# Editing a nanobody against a DUF5049 protein

The target is a DUF5049 domain-containing protein from Lactobacillaceae.

Target sequence: MNKLHKEVEELGKLRLEILQIRDTGETNMFDTKEVERLAYYYNCHRLVNLLHENPSMYLKFIMTGWFY

Starting nanobody, numbered sequentially along the chain: QVQLVESGGGSVQAGGSLRLSCAASGSTSGIRRLGWFRQAPGKEREGVAALLTSTRSTYYANSVKGRFTVSLDNAKNTVYLQMNSLKPEDTALYYCAATENPWVASKDPNAYTYWGQGTQVTVSA

Co-folded model of the target and the binder:
């Protein structure tokens, strides 16, 4: 398993965390402060880190389905 | 356009059960979230329960968790609300609603595009 394969795997896990929060129906997914609060509550640590380190990447995923 | 028609409302004593139905017709393939709202006289419309059509993930208001169950029959394009252990405070006009946007909050009535006419639920003590 190479480094690229591990990176793709981690992005897949991050996607699942985002969709987990969406599936709760508790917040508008563009309200990043509420998404962060819920991510803490549901232990979605990858999503918390994404929102802190690169919120533009999060918003791109919400708008396009892609992180890049 | 999507049309939503509710049925199954009525009067029941506290502790009783009712099942609401919402038949969806028209251009329904784009619907991503179906929800139930209620409004009692003098109160704001509140989200009760909702369902994401792709995953069947559900949302419930805290006041109804454990008592109400939302479900979808794709073959009939019909969403149901099973209401058990009914209380007088559940008395309200119940609305079915739909949206094509899966990124919204399930409880936000402003996020829903299509609405039914409502069906009355009355729970006596």
């Amino acid at each position: 398993m190479n480094k690229l394969h591990k990176e793709v795997e981690e992005l897949g896990k991050l996607r699942l965390e985002i969709l987990q929060i969406r599936d709760t129906g508790e917040t508008n997914m563009f309200d990043t402060k509420e998404v962060e609060r819920l991510a803490y509550y549901y232990n979605c640590h990858r999503l918390v880190n994404l929102l802190h380190e690169n919120p533009s990447m999060y918003l791109k995923f919400i708008m396009t389905g892609w992180f890049y | 356009q999507v049309q939503l028609v509710e049925s199954g409302g009525g009067s029941v004593q506290a502790g009783g059960s009712l099942r609401l139905s919402c038949a969806a017709s028209g251009s329904t393939s784009g619907i991503r979230r179906l929800g139930w709202f209620r409004q009692a006289p003098g109160k704001e419309r509140e989200g009760v329960a909702a369902l994401l059509t792709s995953t069947r993930s559900t949302y419930y208001a805290n006041s109804v968790k454990g008592r109400f169950t939302v479900s979808l029959d794709n073959a009939k394009n019909t969403v149901y609300l099973q209401m058990n252990s009914l209380k007088p405070e559940d008395t309200a006009l119940y609305y079915c609603a739909a949206t094509e946007n899966p990124w919204v909050a399930s409880k936000d009535p402003n996020a829903y595009t299509y609405w039914g006419q409502g069906t009355q639920v009355t729970v006596s003590a």

Every structure and outcome here comes from computer prediction, with nothing measured at the bench.

## CDR1 and CDR3

The first trial makes R32T/A105G in the starting design, our initial reference. Binder R32 sits in CDR1 near the like-charged target R22, while A105 in CDR3 rests against target T27. The variant is a much poorer predicted binder. It has no reliable placement on the target. Glycine removes a methyl group and may loosen the loop, but either edit could be responsible.

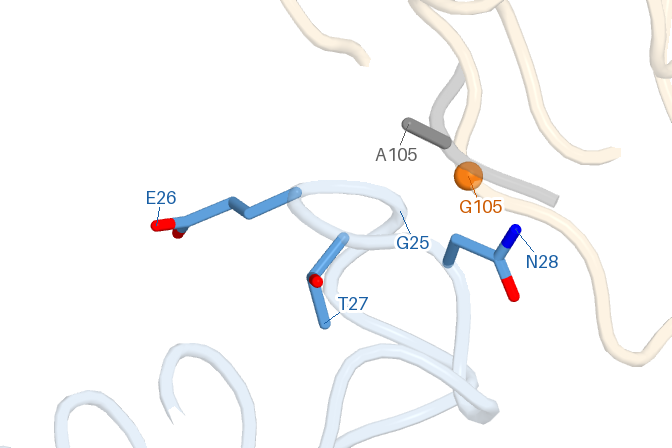
A105G beside target G25, E26, T27 and N28, with the old side chain in gray, the new in orange and target residues in blue. Dashes in these pictures mark polar contacts in a single prediction; a bond that most other predictions lack is treated as absent in the text.

Next comes R33Q, replacing a CDR1 arginine that hydrogen-bonds to the backbone of target R22. This gives a far poorer predicted binder, again without a trustworthy bound structure. Glutamine can donate hydrogen bonds, but it is shorter and uncharged, so reach or positive charge may matter here.

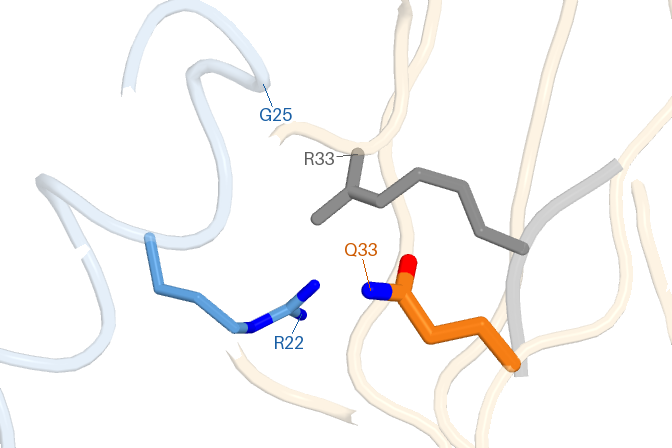
R33Q with target R22 and G25.

## CDR2 and the helix around target R22

In S54D/K107R, both original residues only graze the target: S54 in CDR2 at R22, and K107 in CDR3 at G25. The result is a better predicted binder and becomes the reference. D54 forms a salt bridge with target R22, and binder T55 gains a hydrogen bond to target D23. R107 makes no lasting contact. Charge pairing at 54 is the likelier explanation, though the edits are not separated.

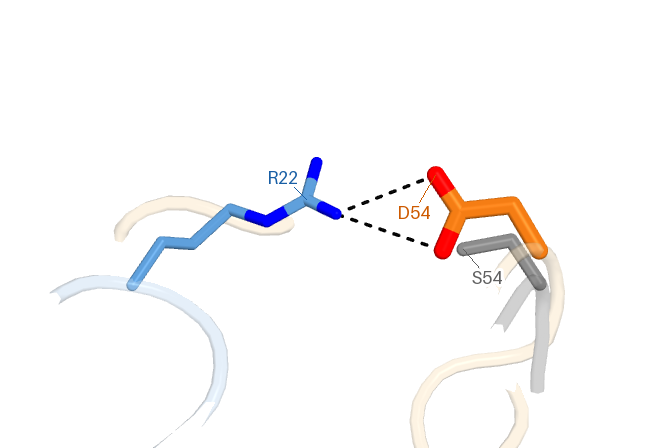
S54D with target R22.

R32I replaces an arginine that has no persistent target contact in this reference. The design is a poorer predicted binder. Isoleucine finds no steady partner either, and although binder W103 gains contact with target F30, the contacts do not explain the decline.

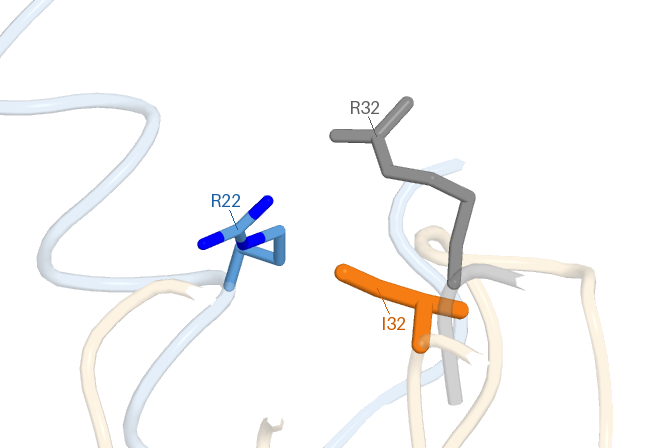
R32I with target R22.

P102G changes a CDR3 proline that lightly brushes target R22. A much poorer predicted binder results. Glycine keeps the same faint contact, so the cause may lie within the loop: replacing a rigid residue with the most flexible one could unsettle neighbouring W103, which lies against target L19, R22, M29 and I62.

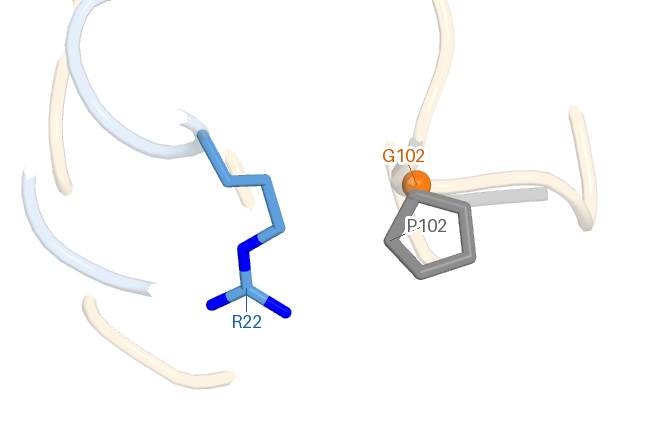
P102G with target R22.

D54Y/T58N alters CDR2, where D54 pairs with target R22 and T58 just reaches target D23. The variant is a far poorer predicted binder. Y54 only skims R22, N58 holds no contact, and binder T55 and S57 lose their hydrogen bonds to D23. Losing the charge pair probably hurts, and the edit at 58 may also disturb the loop.

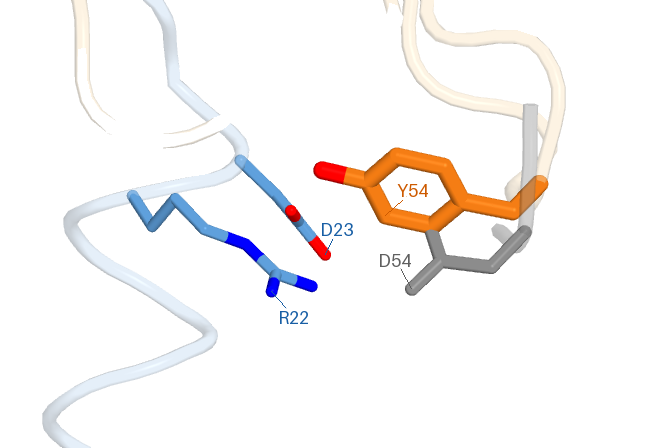
D54Y with target R22 and D23.

## CDR3 along the target loop

A105K/S106N edits the stretch facing the target's G25–F30 loop. Binder A105 contacts target T27, while S106 lies against target G25 and shares a backbone-to-backbone hydrogen bond with it. This pair makes a much poorer predicted binder, with no dependable docking arrangement. Both new side chains are larger, and one or both may crowd a spot where the backbones approach closely.

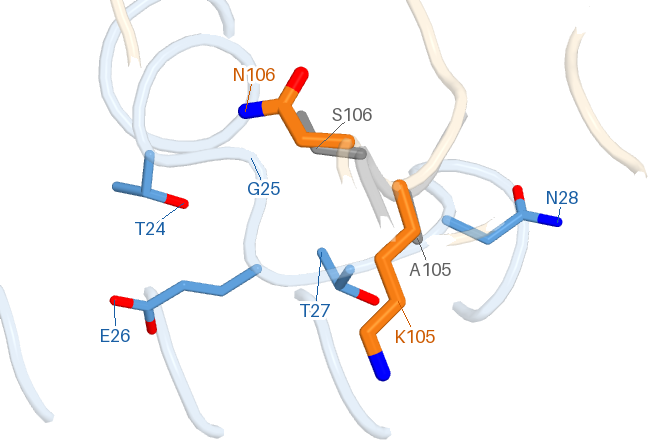
A105K/S106N with target T24, G25, E26, T27 and N28.

L52H/S106G changes the same serine at target G25, along with a CDR2 leucine that rests on target D23. The outcome is a far poorer predicted binder. No convincing complex emerges to inspect. Histidine brings a polar ring in place of leucine, and glycine may slacken CDR3, but their effects cannot be told apart.

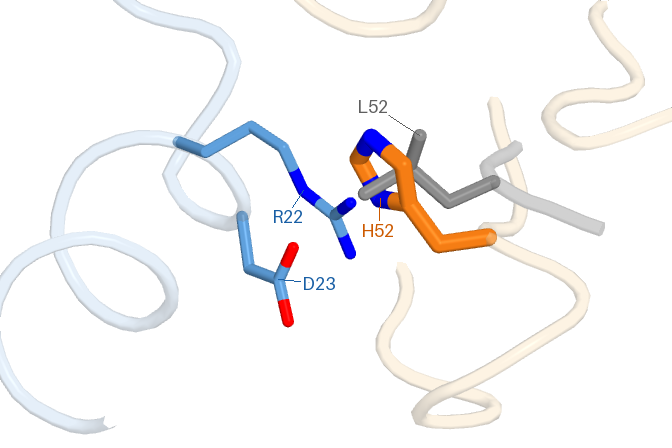
L52H with target R22 and D23.

## Around target R22 and D23

With L52M/D54A, the edited residues are the leucine against target D23 and the aspartate paired with target R22. This design is a poorer predicted binder. M52 leans on R22, A54 has no regular contact, and binder T55 loses its hold on D23. As in the trial with D54Y, removing the acid coincides with a decline, suggesting that nonpolar contact does not replace the salt bridge.

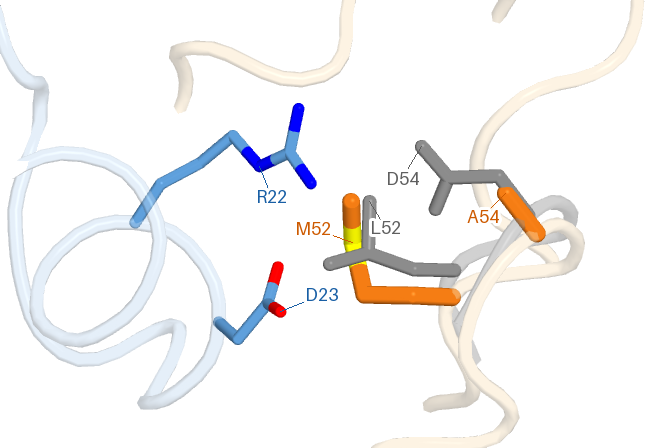
L52M/D54A with target R22 and D23.

P102E returns to the CDR3 proline at the edge of target R22. It yields a better predicted binder, which is carried forward as the reference. E102 lies along R22 and forms a salt bridge with it, and binder L52 now contacts that arginine too. Proline is therefore dispensable: glutamate probably repays any lost rigidity with packing and charge pairing that glycine cannot offer.

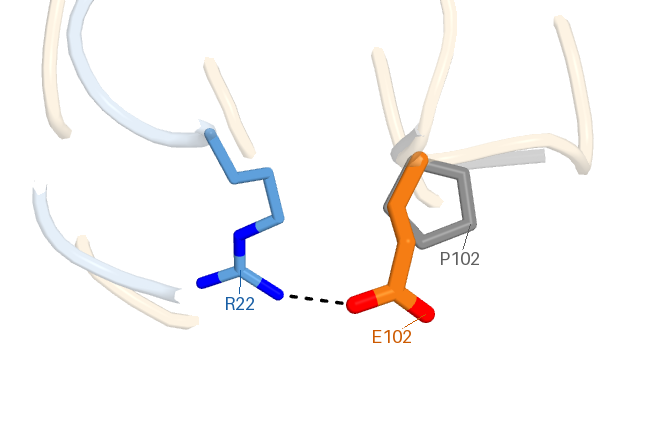
P102E with target R22.

In L52Y/S57H, the old leucine touches target R22 and D23, and the old serine sits against D23 and hydrogen-bonds to it. The variant is a much poorer predicted binder. Locally it looks sound, since both positions keep their contacts and Y52 adds a hydrogen bond to the R22 backbone. However, binder S106 loses its backbone bond and packing at target G25, which binder Y59 now contacts. The larger rings may shift the nanobody enough to displace CDR3.

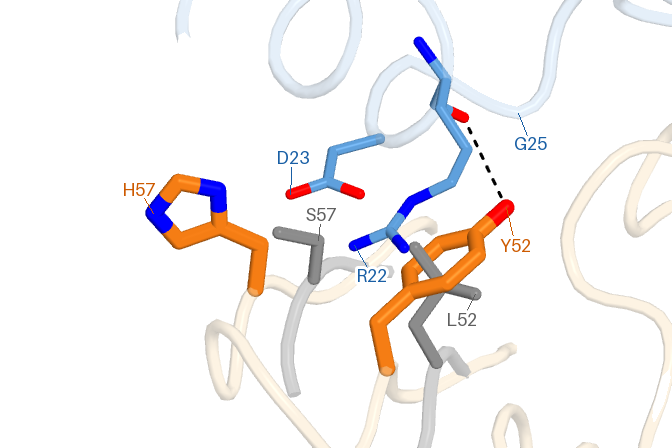
L52Y/S57H with target R22, D23 and G25.

## Both ends of the CDR3 contact

V104I/R107W replaces a valine that grazes target T27 and N28, and an arginine that in this reference hydrogen-bonds to the backbone of target E26. The result is a far poorer predicted binder. I104 behaves much like valine, but W107 has no stable contact, and binder S106 again gives way to Y59 at target G25. Tryptophan is the likelier culprit, being bulky and uncharged beside an acidic residue, though it is not tried alone.

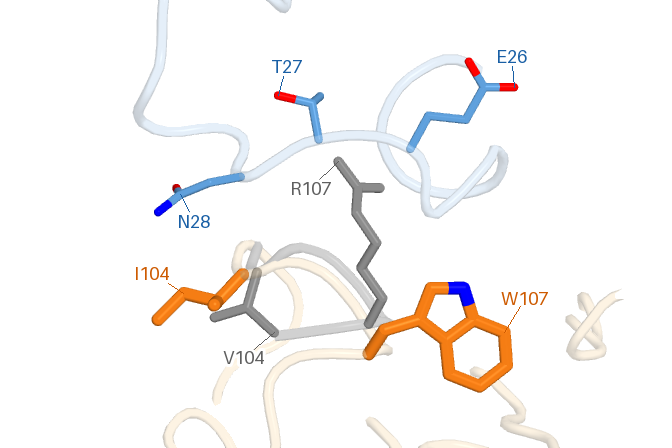
V104I/R107W with target E26, T27 and N28.

E102Y swaps the glutamate that lies along target R22 and pairs with its charge. This single edit produces a much poorer predicted binder. Tyrosine still rests on R22, but the salt bridge is gone. Binder L52 also loses contact with R22, and W103 loses a hydrogen bond to the backbone of target I62. Covering the arginine appears insufficient, and the ring may disturb its neighbours.

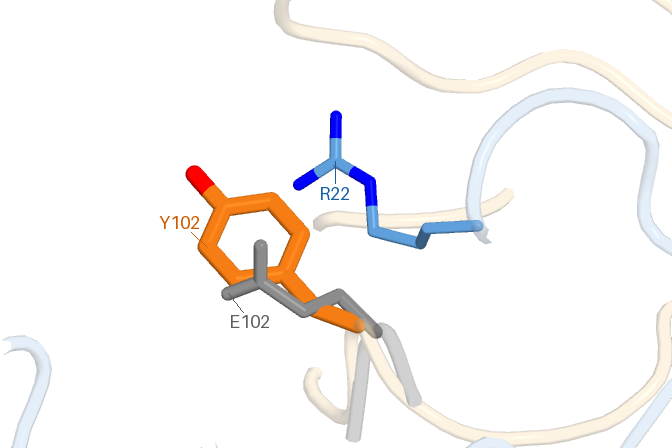
E102Y with target R22.

E102P/S106N changes that same salt-bridging glutamate and the serine bonded to the backbone of target G25. What comes out is a far poorer predicted binder, whose position on the target is uncertain. Earlier references bind in the model with proline at 102, so suspicion falls on N106, which also appears in the unplaced A105K/S106N variant. Giving up the salt bridge probably adds to the cost.

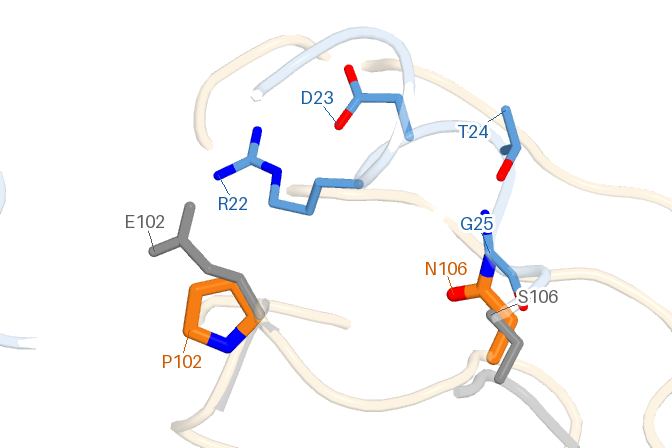
E102P/S106N with target R22, D23, T24 and G25.

In Y59G/S106L, the CDR2 tyrosine lightly touches target T24 and G25, while the serine holds G25. The design is a much poorer predicted binder. L106 preserves both the backbone bond and the packing, but G59 contacts nothing consistently. Binder T55 lets go of target D23, and like charges approach: binder R33 near target R22, and binder D54 near target D23. Removing the ring at 59 may unseat CDR2, although leucine could contribute.

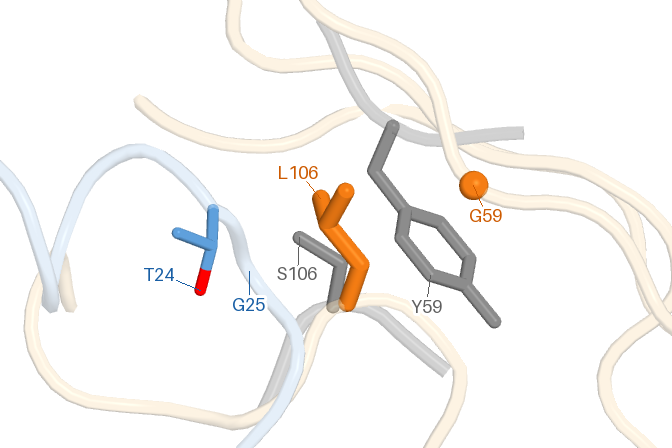
Y59G/S106L with target T24 and G25.

## CDR2 and its neighbours

L52R/S57A replaces the leucine against target R22 and D23 and the serine hydrogen-bonded to D23. These edits give a far poorer predicted binder. R52 gains a salt bridge with D23 but also places positive charge beside R22. A57 keeps contact without the hydrogen bond, binder D54 loses its salt bridge, and W103 loses its bond to target I62. With opposite charges adjacent on the target, pairing with one may mean repelling the other.

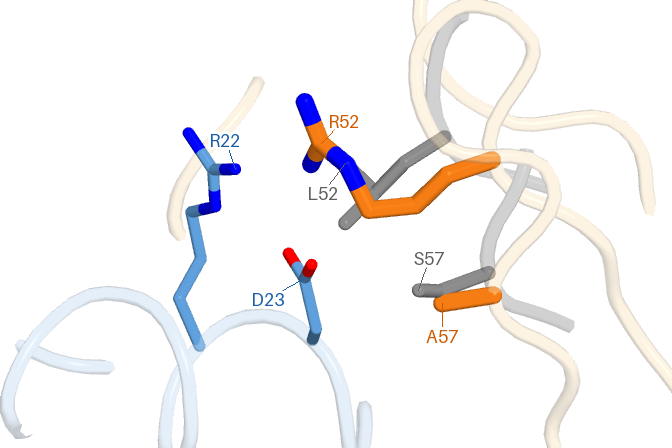
L52R/S57A with target R22 and D23.

T58F alters a threonine that has only a glancing contact with target D23. The variant is a much poorer predicted binder. F58 makes no sustained contact, yet binder D54 loses its salt bridge to target R22 and T55 comes away from D23. Threonine, which suits extended backbones, may help position the CDR2 residues that do the binding.

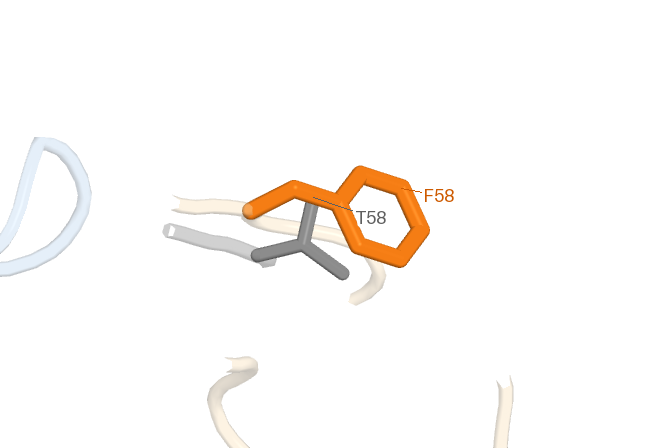
T58F, with no target residue near enough to be drawn.

R33K/Y59F makes conservative swaps at marginal contacts: binder R33 now only brushes target R22 and G25, and Y59 brushes target T24 and G25. The combination is a better predicted binder and takes over as the reference. K33 grazes only G25, while F59 also reaches target E26. Binder R107 gains a salt bridge with E26, though L52 loses contact with R22. The new charge pair may explain the gain, but neither edit can be credited alone. Unlike glutamine, lysine preserves the positive charge at 33.

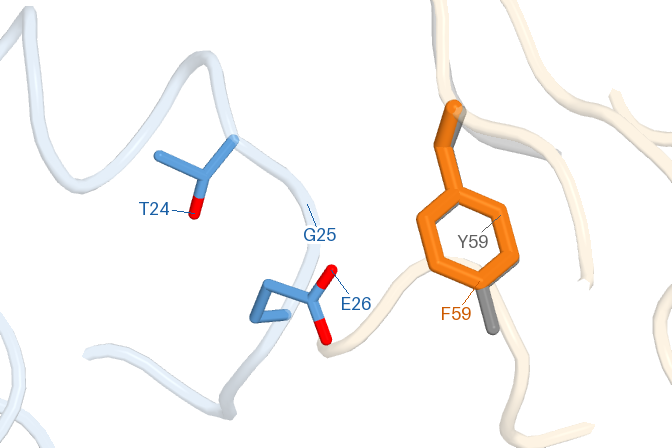
Y59F with target T24, G25 and E26.

T58Y/F59Y edits the threonine just touching target D23 and the phenylalanine skimming target T24, G25 and E26. It makes a far poorer predicted binder. Y58 still grazes D23, but Y59 no longer reaches E26, binder R107 loses its salt bridge, and T55 detaches from D23. Every replacement of T58 coincides with loss of the T55 hydrogen bond, supporting a structural role for threonine. The restored hydroxyl at 59 may separately interfere near E26.

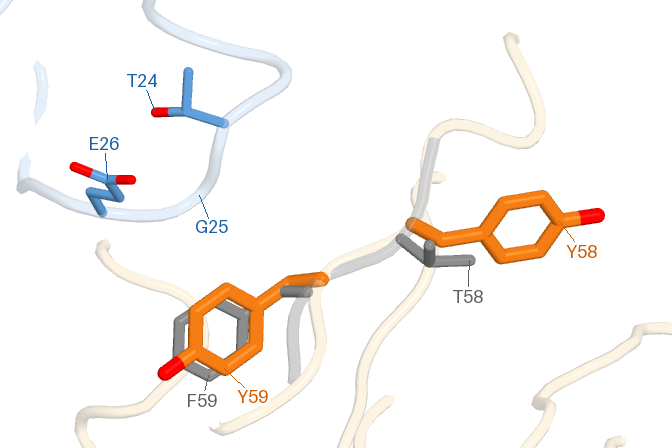
T58Y/F59Y with target T24, G25 and E26.

## The interface as a whole

The best design carries R33K/S54D/Y59F/P102E/K107R. It is a far better predicted binder than the start, and its interface is modelled with confidence.

Final sequence: QVQLVESGGGSVQAGGSLRLSCAASGSTSGIRKLGWFRQAPGKEREGVAALLTDTRSTFYANSVKGRFTVSLDNAKNTVYLQMNSLKPEDTALYYCAATENEWVASRDPNAYTYWGQGTQVTVSA

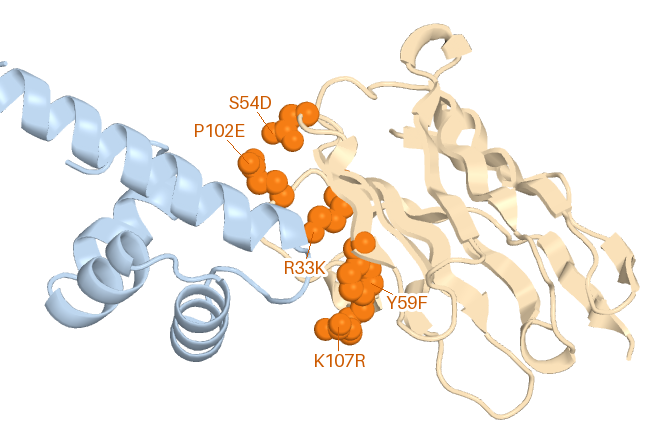
The final complex, with the target in pale blue, the binder in pale orange and side chains that differ from the start as orange spheres.

The predictions favor acidic side chains around target R22, supplied by binder D54 and E102, with the clearest evidence at 102. Next door, target D23 is served by the small hydroxyl-bearing T55 and S57 and the nonpolar L52. Threonine at 58 appears to support this arrangement despite hardly contacting the target.

Along CDR3, the modelled interface uses the large ring of W103 against target L19, R22, M29 and I62, with hydrogen bonds to the M29 and I62 backbones. W103 is never edited, so its importance is inferred from those contacts. Small A105 and S106 fit against target T27 and G25, and positively charged R107 pairs with target E26. The preferred design also combines lysine at 33 with phenylalanine at 59, and keeps arginine at 32 despite its proximity to target R22.

The predictions disfavor glycine or tyrosine at 102, glutamine at 33, isoleucine at 32 and aromatic rings at 58. Designs that alter 52, 57, 105 or 106, or remove the acid at 54, also fare worse, though always with a second edit present. Above all, a new local contact is not expected to help if it costs the CDR2 hold on target R22 and D23 or the CDR3 backbone bond to target G25.